A lone arginine is the only charged residue in an otherwise largely hydrophobic site on a DUF2505 domain-containing protein from Propionibacteriaceae, the target of the 86-residue minibinder examined here. All structures and effects on binding below are inferred by computation, not observed in experiment.

Target sequence: MKLAFQQAFPATPDRVVDLLRNEEFIADVASHAGAKEHSARILADRTELDMEIPTPANVQSVIGKTVKLSLMMQFSGARSDGSIPGSVEVKVPGMPVEAAALGLLTPQDGNTVGTYDGELKVKIPLVGKRVEAQIEPFVVAAFRGIEKRAGVWLTR

Starting binder sequence: GPFDIILILFLLVAYKKSKNPKVLAELFDALFDAEDDGVSAEEVIKVAEEAKSEPKRKGSGGKDDDDDFIASVAYKLRKLREERRA

Backbone model:
């Protein structure tokens, strides 16, 4: 299914990218996602985050003890207008679920508007599109969660 | 409304356990129908625990224990819905 959404950051695009490449901020994101363990890799052109999130005790005999999530955020160099193109990818390792989007961080009066256009894919025969529709609110909530933590860090 | 994340995780776990399209289709239909009737994620997990704890009592080979489990969950969800709708 198609994904399209926006974020707002109270800082310039370059400061937003610097934050998304800050290992301490990435650890804060993982903590607020409920991860019991995480692994962050800050690379020249991207940030990679792997998380292991516990399931509630009453479902563990059926579902398993944890869910794994992988996040990748990639950013290009700034354009002449100060905007920064990038991409984001979310995977659930071992499962037929992935989301990917192209993003653009645009300067707006000393702040940033992030715009994203991409796709959520669930590769399950017959029901994949129906499952996509059920997952979509959780994908949006994850991006809102990152936006919220970024707002806290950028205004401290 | 949207599925509870627990129901989504159960769907994905079931798909990982079995790739038999008929067995999976029966379960997925039962799960979507149960959600539409307001059956909670906790009730679905309880049904799944009951199905998981059932002893094997069928005399024909139990090679597909995961498929039997998934079919039992689908059956129990349909019975739960019938009791609630009646």
């Amino acid at each position: 299914m198609k994904l399209a959404f926006q974020q707002a950051f109270p800082a310039t695009p370059d400061r937003v990218v610097d934050l998304l490449r800050n290992e301490e901020f990435i650890a804060d994101v993982a903590s607020h996602a409920g991860a019991k363990e995480h692994s962050a890799r800050i690379l020249a052109d991207r940030t990679e985050l792997d998380m292991e999130i516990p399931t509630p005790a009453n479902v563990q005999s059926v579902i398993g003890k944890t869910v794994k999530l992988s996040l990748m955020m990639q950013f290009s160099g700034a354009r002449s207008d100060g905007s920064i193109p990038g991409s984001v990818e979310v995977k659930v390792p071992g499962m037929p679920v992935e989301a990917a989007a192209l993003g653009l961080l645009t300067p707006q009066d000393g702040n940033t508007v992030g715009t994203y256009d991409g796709e959520l894919k669930v590769k399950i025969p017959l029901v994949g599109k129906r499952v996509e529709a059920q997952i979509e609110p959780f994908v949006v909530a994850a991006f809102r969660g990152i936006e919220k933590r970024a707002g806290v860090w950028l205004t401290r | 409304g949207p599925f509870d994340i627990i129901l989504i995780l159960f769907l994905l776990v079931a798909y990982k356990k079995s790739k038999n399209p008929k067995v999976l289709a029966e379960l997925f239909d039962a799960l979507f129908d149960a959600e539409d009737d307001g059956v909670s994620a906790e009730e679905v997990i309880k049904v799944a625990e009951e199905a998981k704890s059932e002893p094997k009592r069928k005399g024909s080979g139990g090679k597909d224990d995961d498929d039997d489990f998934i079919a039992s969950v689908a059956y129990k969800l349909r019975k739960l819905r019938e009791e609630r709708r009646a």

At the outset, binder helix 1 lies across the site, meeting target residues that include I63, M95, I124 and F138. Helix 2 reaches the target's V127 and the arginine, R130, while helix 3 rests against V59, S61, V62 and I63. Each step applies a set of swaps to the parent, the best binder so far.

## Step 1: Y15F/F32Q

Y15F/F32Q merits attention because it greatly improves predicted binding, and it becomes the parent. On losing its hydroxyl, residue 15 of helix 1 keeps target I124 and trades P96 and P125 for V131. In helix 2, F32 lay against target V127 and R130, whereas Q32 only grazes Q134. Binder P21 gains target P125 and L126, and binder F28 shifts from I124 and V127 to R130. Phenylalanine may suit this apolar patch better than tyrosine, though either swap could be responsible.

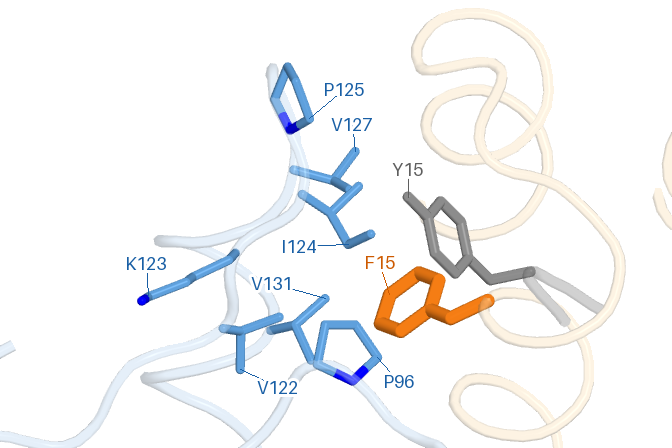
Y15F among target residues including P96, I124, P125 and V131, with the old side chain gray, the new one orange and the target's residues blue. In every panel, a dashed line is a polar contact in that particular model; a bond that most other predictions lack is treated as absent in the text.

## Step 2: F3S/F10M/D29E

Incorporating F3S/F10M/D29E is predicted to reduce affinity sharply, so the parent stands. The variant cannot be placed reliably on the target. In the parent, F3 touches target Q134 and hydrogen-bonds to it through the backbone, F10 covers V62 and I63, and D29 forms a salt bridge with R130. Disturbing any of these could account for the loss.

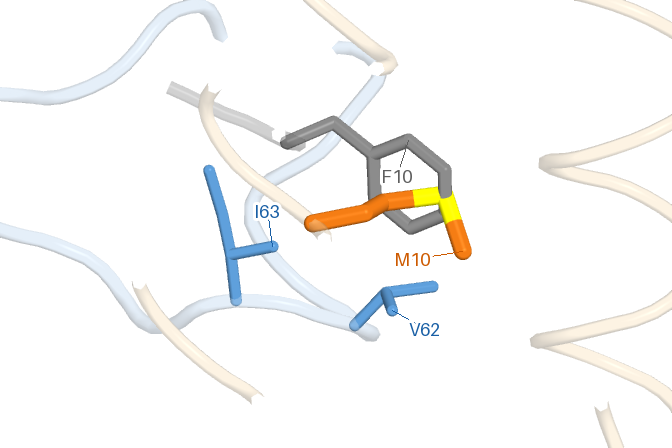
F10M beside target V62 and I63.

## Step 3: L12F/L24I

The modelled binding of L12F/L24I is stronger than the parent's, and both swaps are carried forward. L12 of helix 1 rested on target M95 alone, while F12 also reaches P96, V97, I124, V131 and I135. Residue 24 of helix 2 merely brushes target I124 and V127 in either form, so the likelier cause is the larger ring filling a hydrophobic hollow.

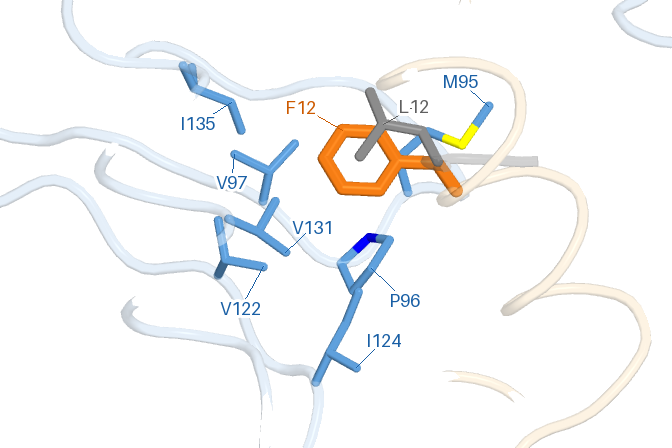
L12F with target residues including M95, V97, I124, V131 and I135.

## Step 4: F28L/E42D

F28L/E42D is expected to make the binder far inferior to the parent, and is discarded. No dependable bound structure emerges. The parent's F28, in helix 2, spans target V127, R130, V131 and Q134, and its E42, in helix 3, hydrogen-bonds to target N58. Both replacements are shorter and may fall short of these partners.

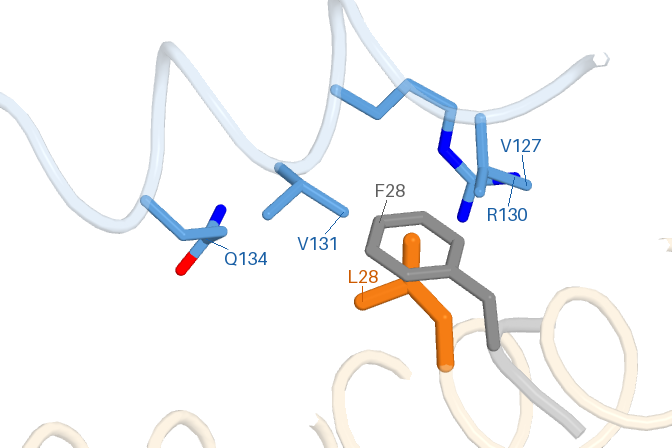
F28L near target V127, R130, V131 and Q134.

## Step 5: E49Y/K52S

E49Y/K52S is of interest because it leaves predicted binding about the same, and the parent is retained. In helix 3, E49 hydrogen-bonded to target S61, and K52 to that residue's backbone. Y49 now leans on S61, while S52 has no lasting contact. Either these bonds contribute little, or the tyrosine's packing makes up for them.

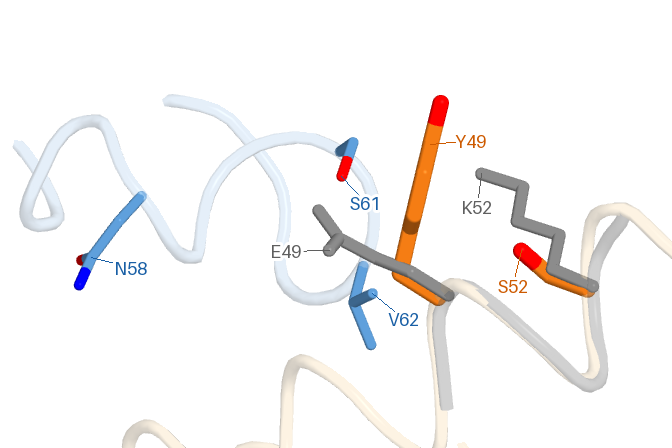
E49Y/K52S alongside target N58, S61 and V62.

## Step 6: P2K/D4A/V13F

Introducing P2K/D4A/V13F lowers computed affinity, and the swaps are dropped. In the binder's N-terminal loop, K2 gives up the proline's contact with target P137, and F3 loses its hold on Q134, although A4 settles onto F138, which D4 only skimmed. In helix 1, F13 meets target I63 just as valine did. The loosened loop plausibly costs more than the new packing returns.

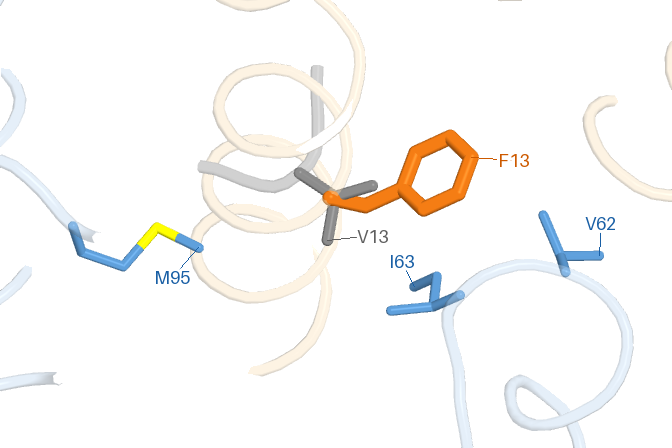
V13F with target V62, I63 and M95.

## Step 7: L9N/F15V

For L9N/F15V, predicted binding is on par with that of the parent, which stays in place. In helix 1, N9 keeps the leucine's contact with target I63 but loses V67. V15 keeps target P96 and I124, which the parent's F15 also meets, and exchanges P125 for M95. In this pairing at least, a neutral amide at 9 and a smaller hydrophobe at 15 appear tolerable.

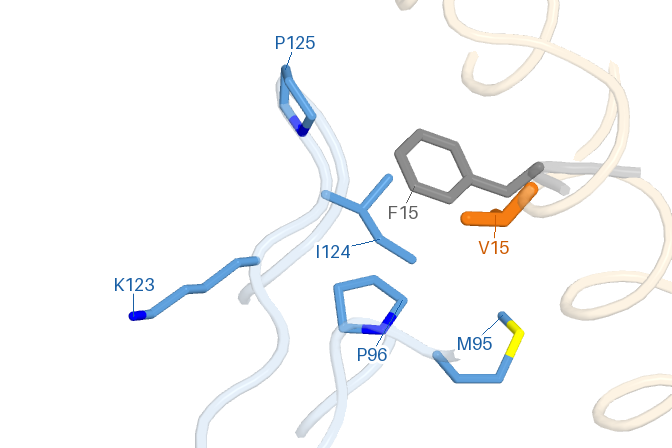
F15V among target residues including M95, P96, I124 and P125.

## Step 8: P2F/F10Y

In modelled binding, P2F/F10Y leaves the binder inferior to the parent, and it is not kept. Loop residue 2 still meets target P137, and residue 10 of helix 1 still covers V62 and I63, so the contacts do not explain the decline. A hydroxyl near apolar side chains, or the loss of proline's rigidity, may be the cost.

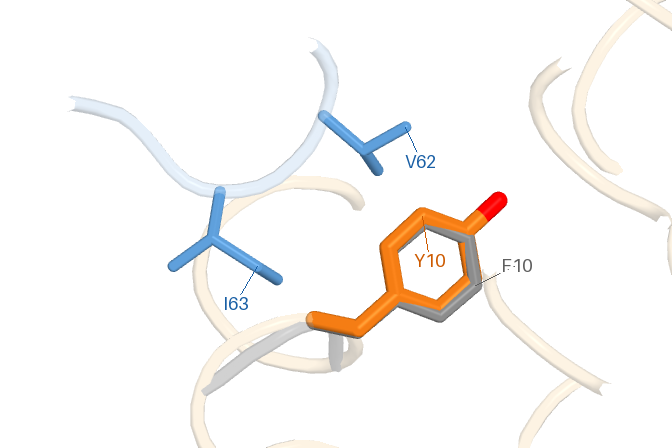
F10Y beside target V62 and I63.

## Step 9: L11Q/E42Q/E49L

L11Q/E42Q/E49L deserves a look because it improves predicted binding, making it the new parent. Residue 11 of helix 1 exchanges packing against target V131 for a hydrogen bond to Q134. In helix 3, Q42 gives up the bond to target N58, and L49 replaces the bond to S61 with apolar contact to V62. The new bond, the new packing or the removal of two negative charges could each help, evidently enough to offset binder F12 slipping from target P96 and I124.

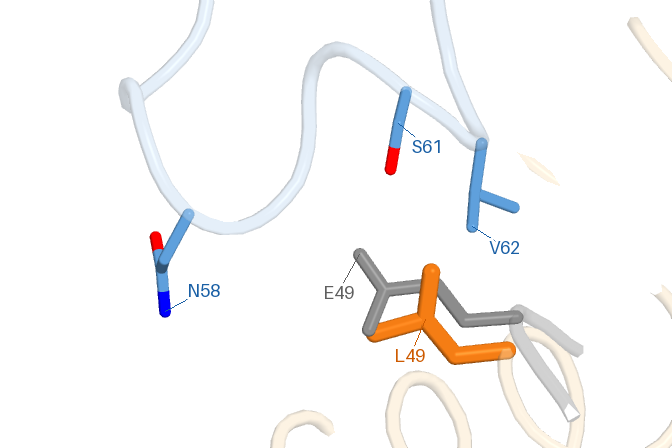
E49L near target N58, S61 and V62.

## Step 10: F12L/I45V

Incorporating F12L/I45V is expected to weaken affinity greatly, and the parent is unchanged. L12 holds target M95 and V97 but no longer reaches I135. In helix 3, I45 spanned target V59, V62 and I63, of which valine retains only V59. The binder's P2 and F3 also lose their contacts. Both smaller side chains probably leave hydrophobic surface uncovered, which for position 12 agrees with step 3.

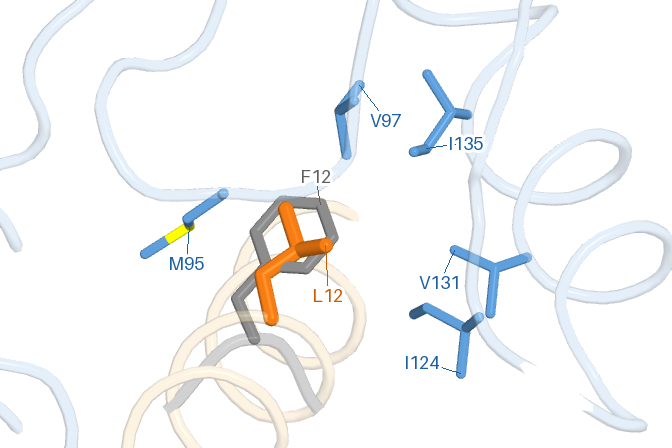
F12L with target M95, V97, I124, V131 and I135.

## Step 11: F15L/D29L

The computed binding of F15L/D29L is far weaker than the parent's, and the variant is set aside. L15 keeps target I124 but loses P96, L29 cannot form the aspartate's salt bridge with target R130, and binder P2 and F3 again lose contact. Since a smaller residue at 15 is tolerated in step 7, the missing charge pair is the stronger suspect.

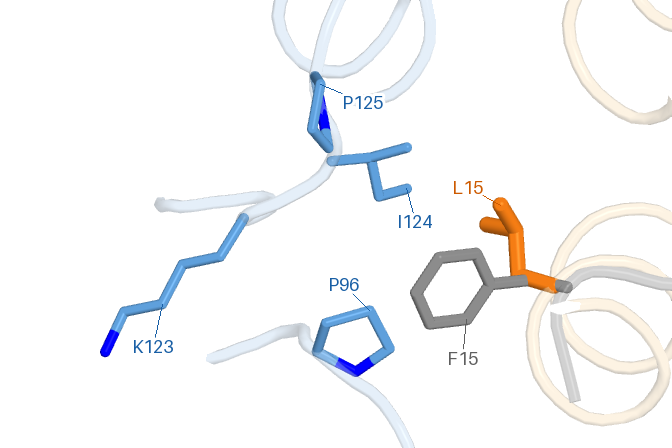
F15L beside target P96, K123, I124 and P125.

## Step 12: F10L/A48R

F10L/A48R is predicted to make the binder much poorer than the parent, and is not adopted. Its position on the target is uncertain. In the parent, F10 of helix 1 and A48 of helix 3 both meet target V62, with F10 also on I63. Leucine may cover this patch less fully, and a long, charged arginine may not fit where alanine sits.

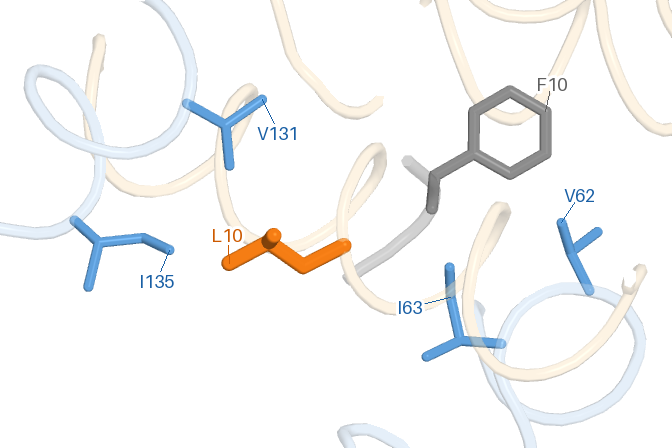
F10L, laid onto the parent's pose, with target V62, I63, V131 and I135.

## Step 13: I5A/L9E

I5A/L9E is notable because it severely impairs predicted binding, so the parent remains. No trustworthy complex is obtained. In the parent's helix 1, I5 rests on target F138, and L9 on I63 and V67. Alanine would remove much of the first contact, and glutamate would bring a charge to the second, probably a harsher change than the neutral asparagine of step 7.

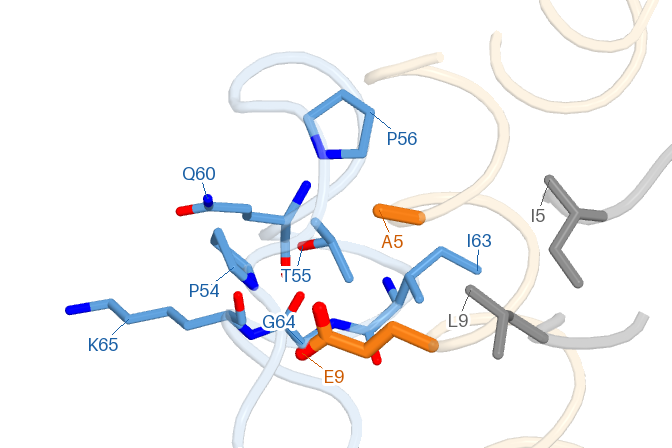
I5A/L9E, laid onto the parent's pose, with target residues including T55, P56, I63 and K65.

## Step 14: F3L/Q11S

Introducing F3L/Q11S cuts modelled affinity steeply, and neither swap is kept. The variant has no well-defined binding mode. Both parent residues engage target Q134, F3 by packing from the loop and Q11 by a hydrogen bond from helix 1. Shortening them together may release that glutamine from both sides.

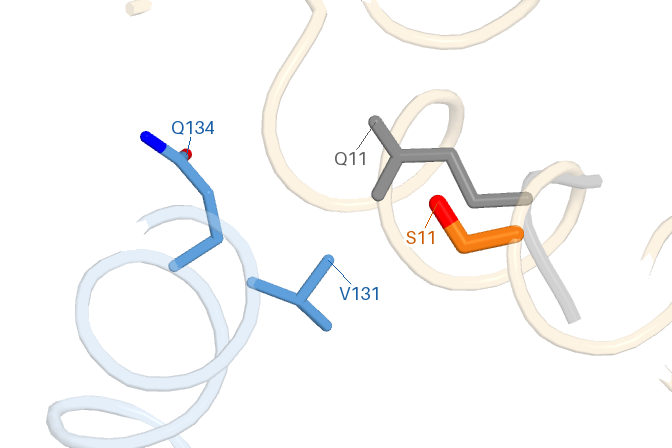
Q11S near target V131 and Q134.

## Step 15: F15R/I45L

For F15R/I45L, predicted binding is far weaker than that of the parent, which is retained. The bound arrangement is unresolved, leaving only the old contacts as a guide. Arginine would put a charge where F15 meets the apolar target P96 and I124, and leucine, branched differently from I45, may fit target V59, V62 and I63 less well.

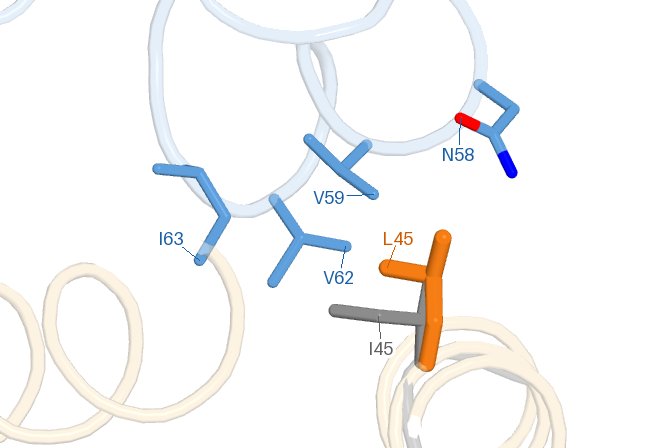
I45L, laid onto the parent's pose, with target N58, V59, V62 and I63.

## The resulting design

The best design is the one from step 9, which carries L11Q/L12F/Y15F/L24I/F32Q/E42Q/E49L and is predicted to bind far better than the start, with a confidently modelled interface.

Final binder sequence: GPFDIILILFQFVAFKKSKNPKVIAELFDALQDAEDDGVSAQEVIKVALEAKSEPKRKGSGGKDDDDDFIASVAYKLRKLREERRA

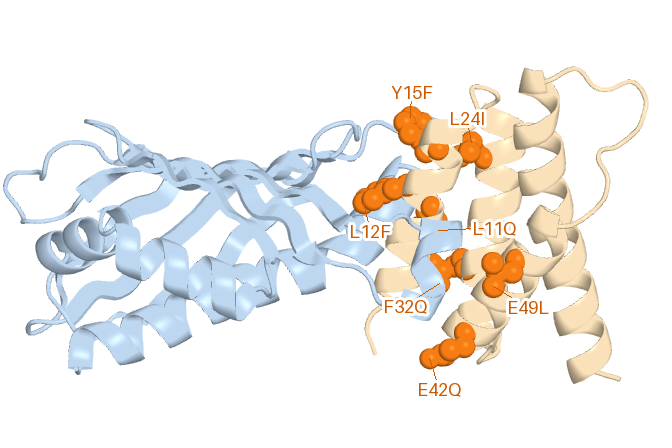
The whole final complex, with the target pale blue, the binder pale orange and the side chains that differ from the start as orange spheres.

Because no swap is tested alone, preferences at individual positions remain inferences. The predictions favor a broad hydrophobic face on binder helix 1, with phenylalanine at 12 against target M95, V97 and I135, phenylalanine at 10 over V62 and I63, and an apolar residue at 15 by P96 and I124. Binder I5 and I8 cover target F138. On either side, the favored binder residues are an aromatic F28 against target V127 and V131, and I45 with a small A48 against V62.

Polar side chains are favored where the target offers a partner, chiefly binder D29 for target R130, and binder Q11 and Q32 for target Q134. The binder's P2 and F3 seem best preserved, whereas hydrogen bonds to target N58 and S61 appear dispensable. The predictions disfavor shrinking binder positions 5, 10, 12, 28 or 45, replacing D29, and placing charge at 9, 15 or 48, where the target presents hydrophobic surface.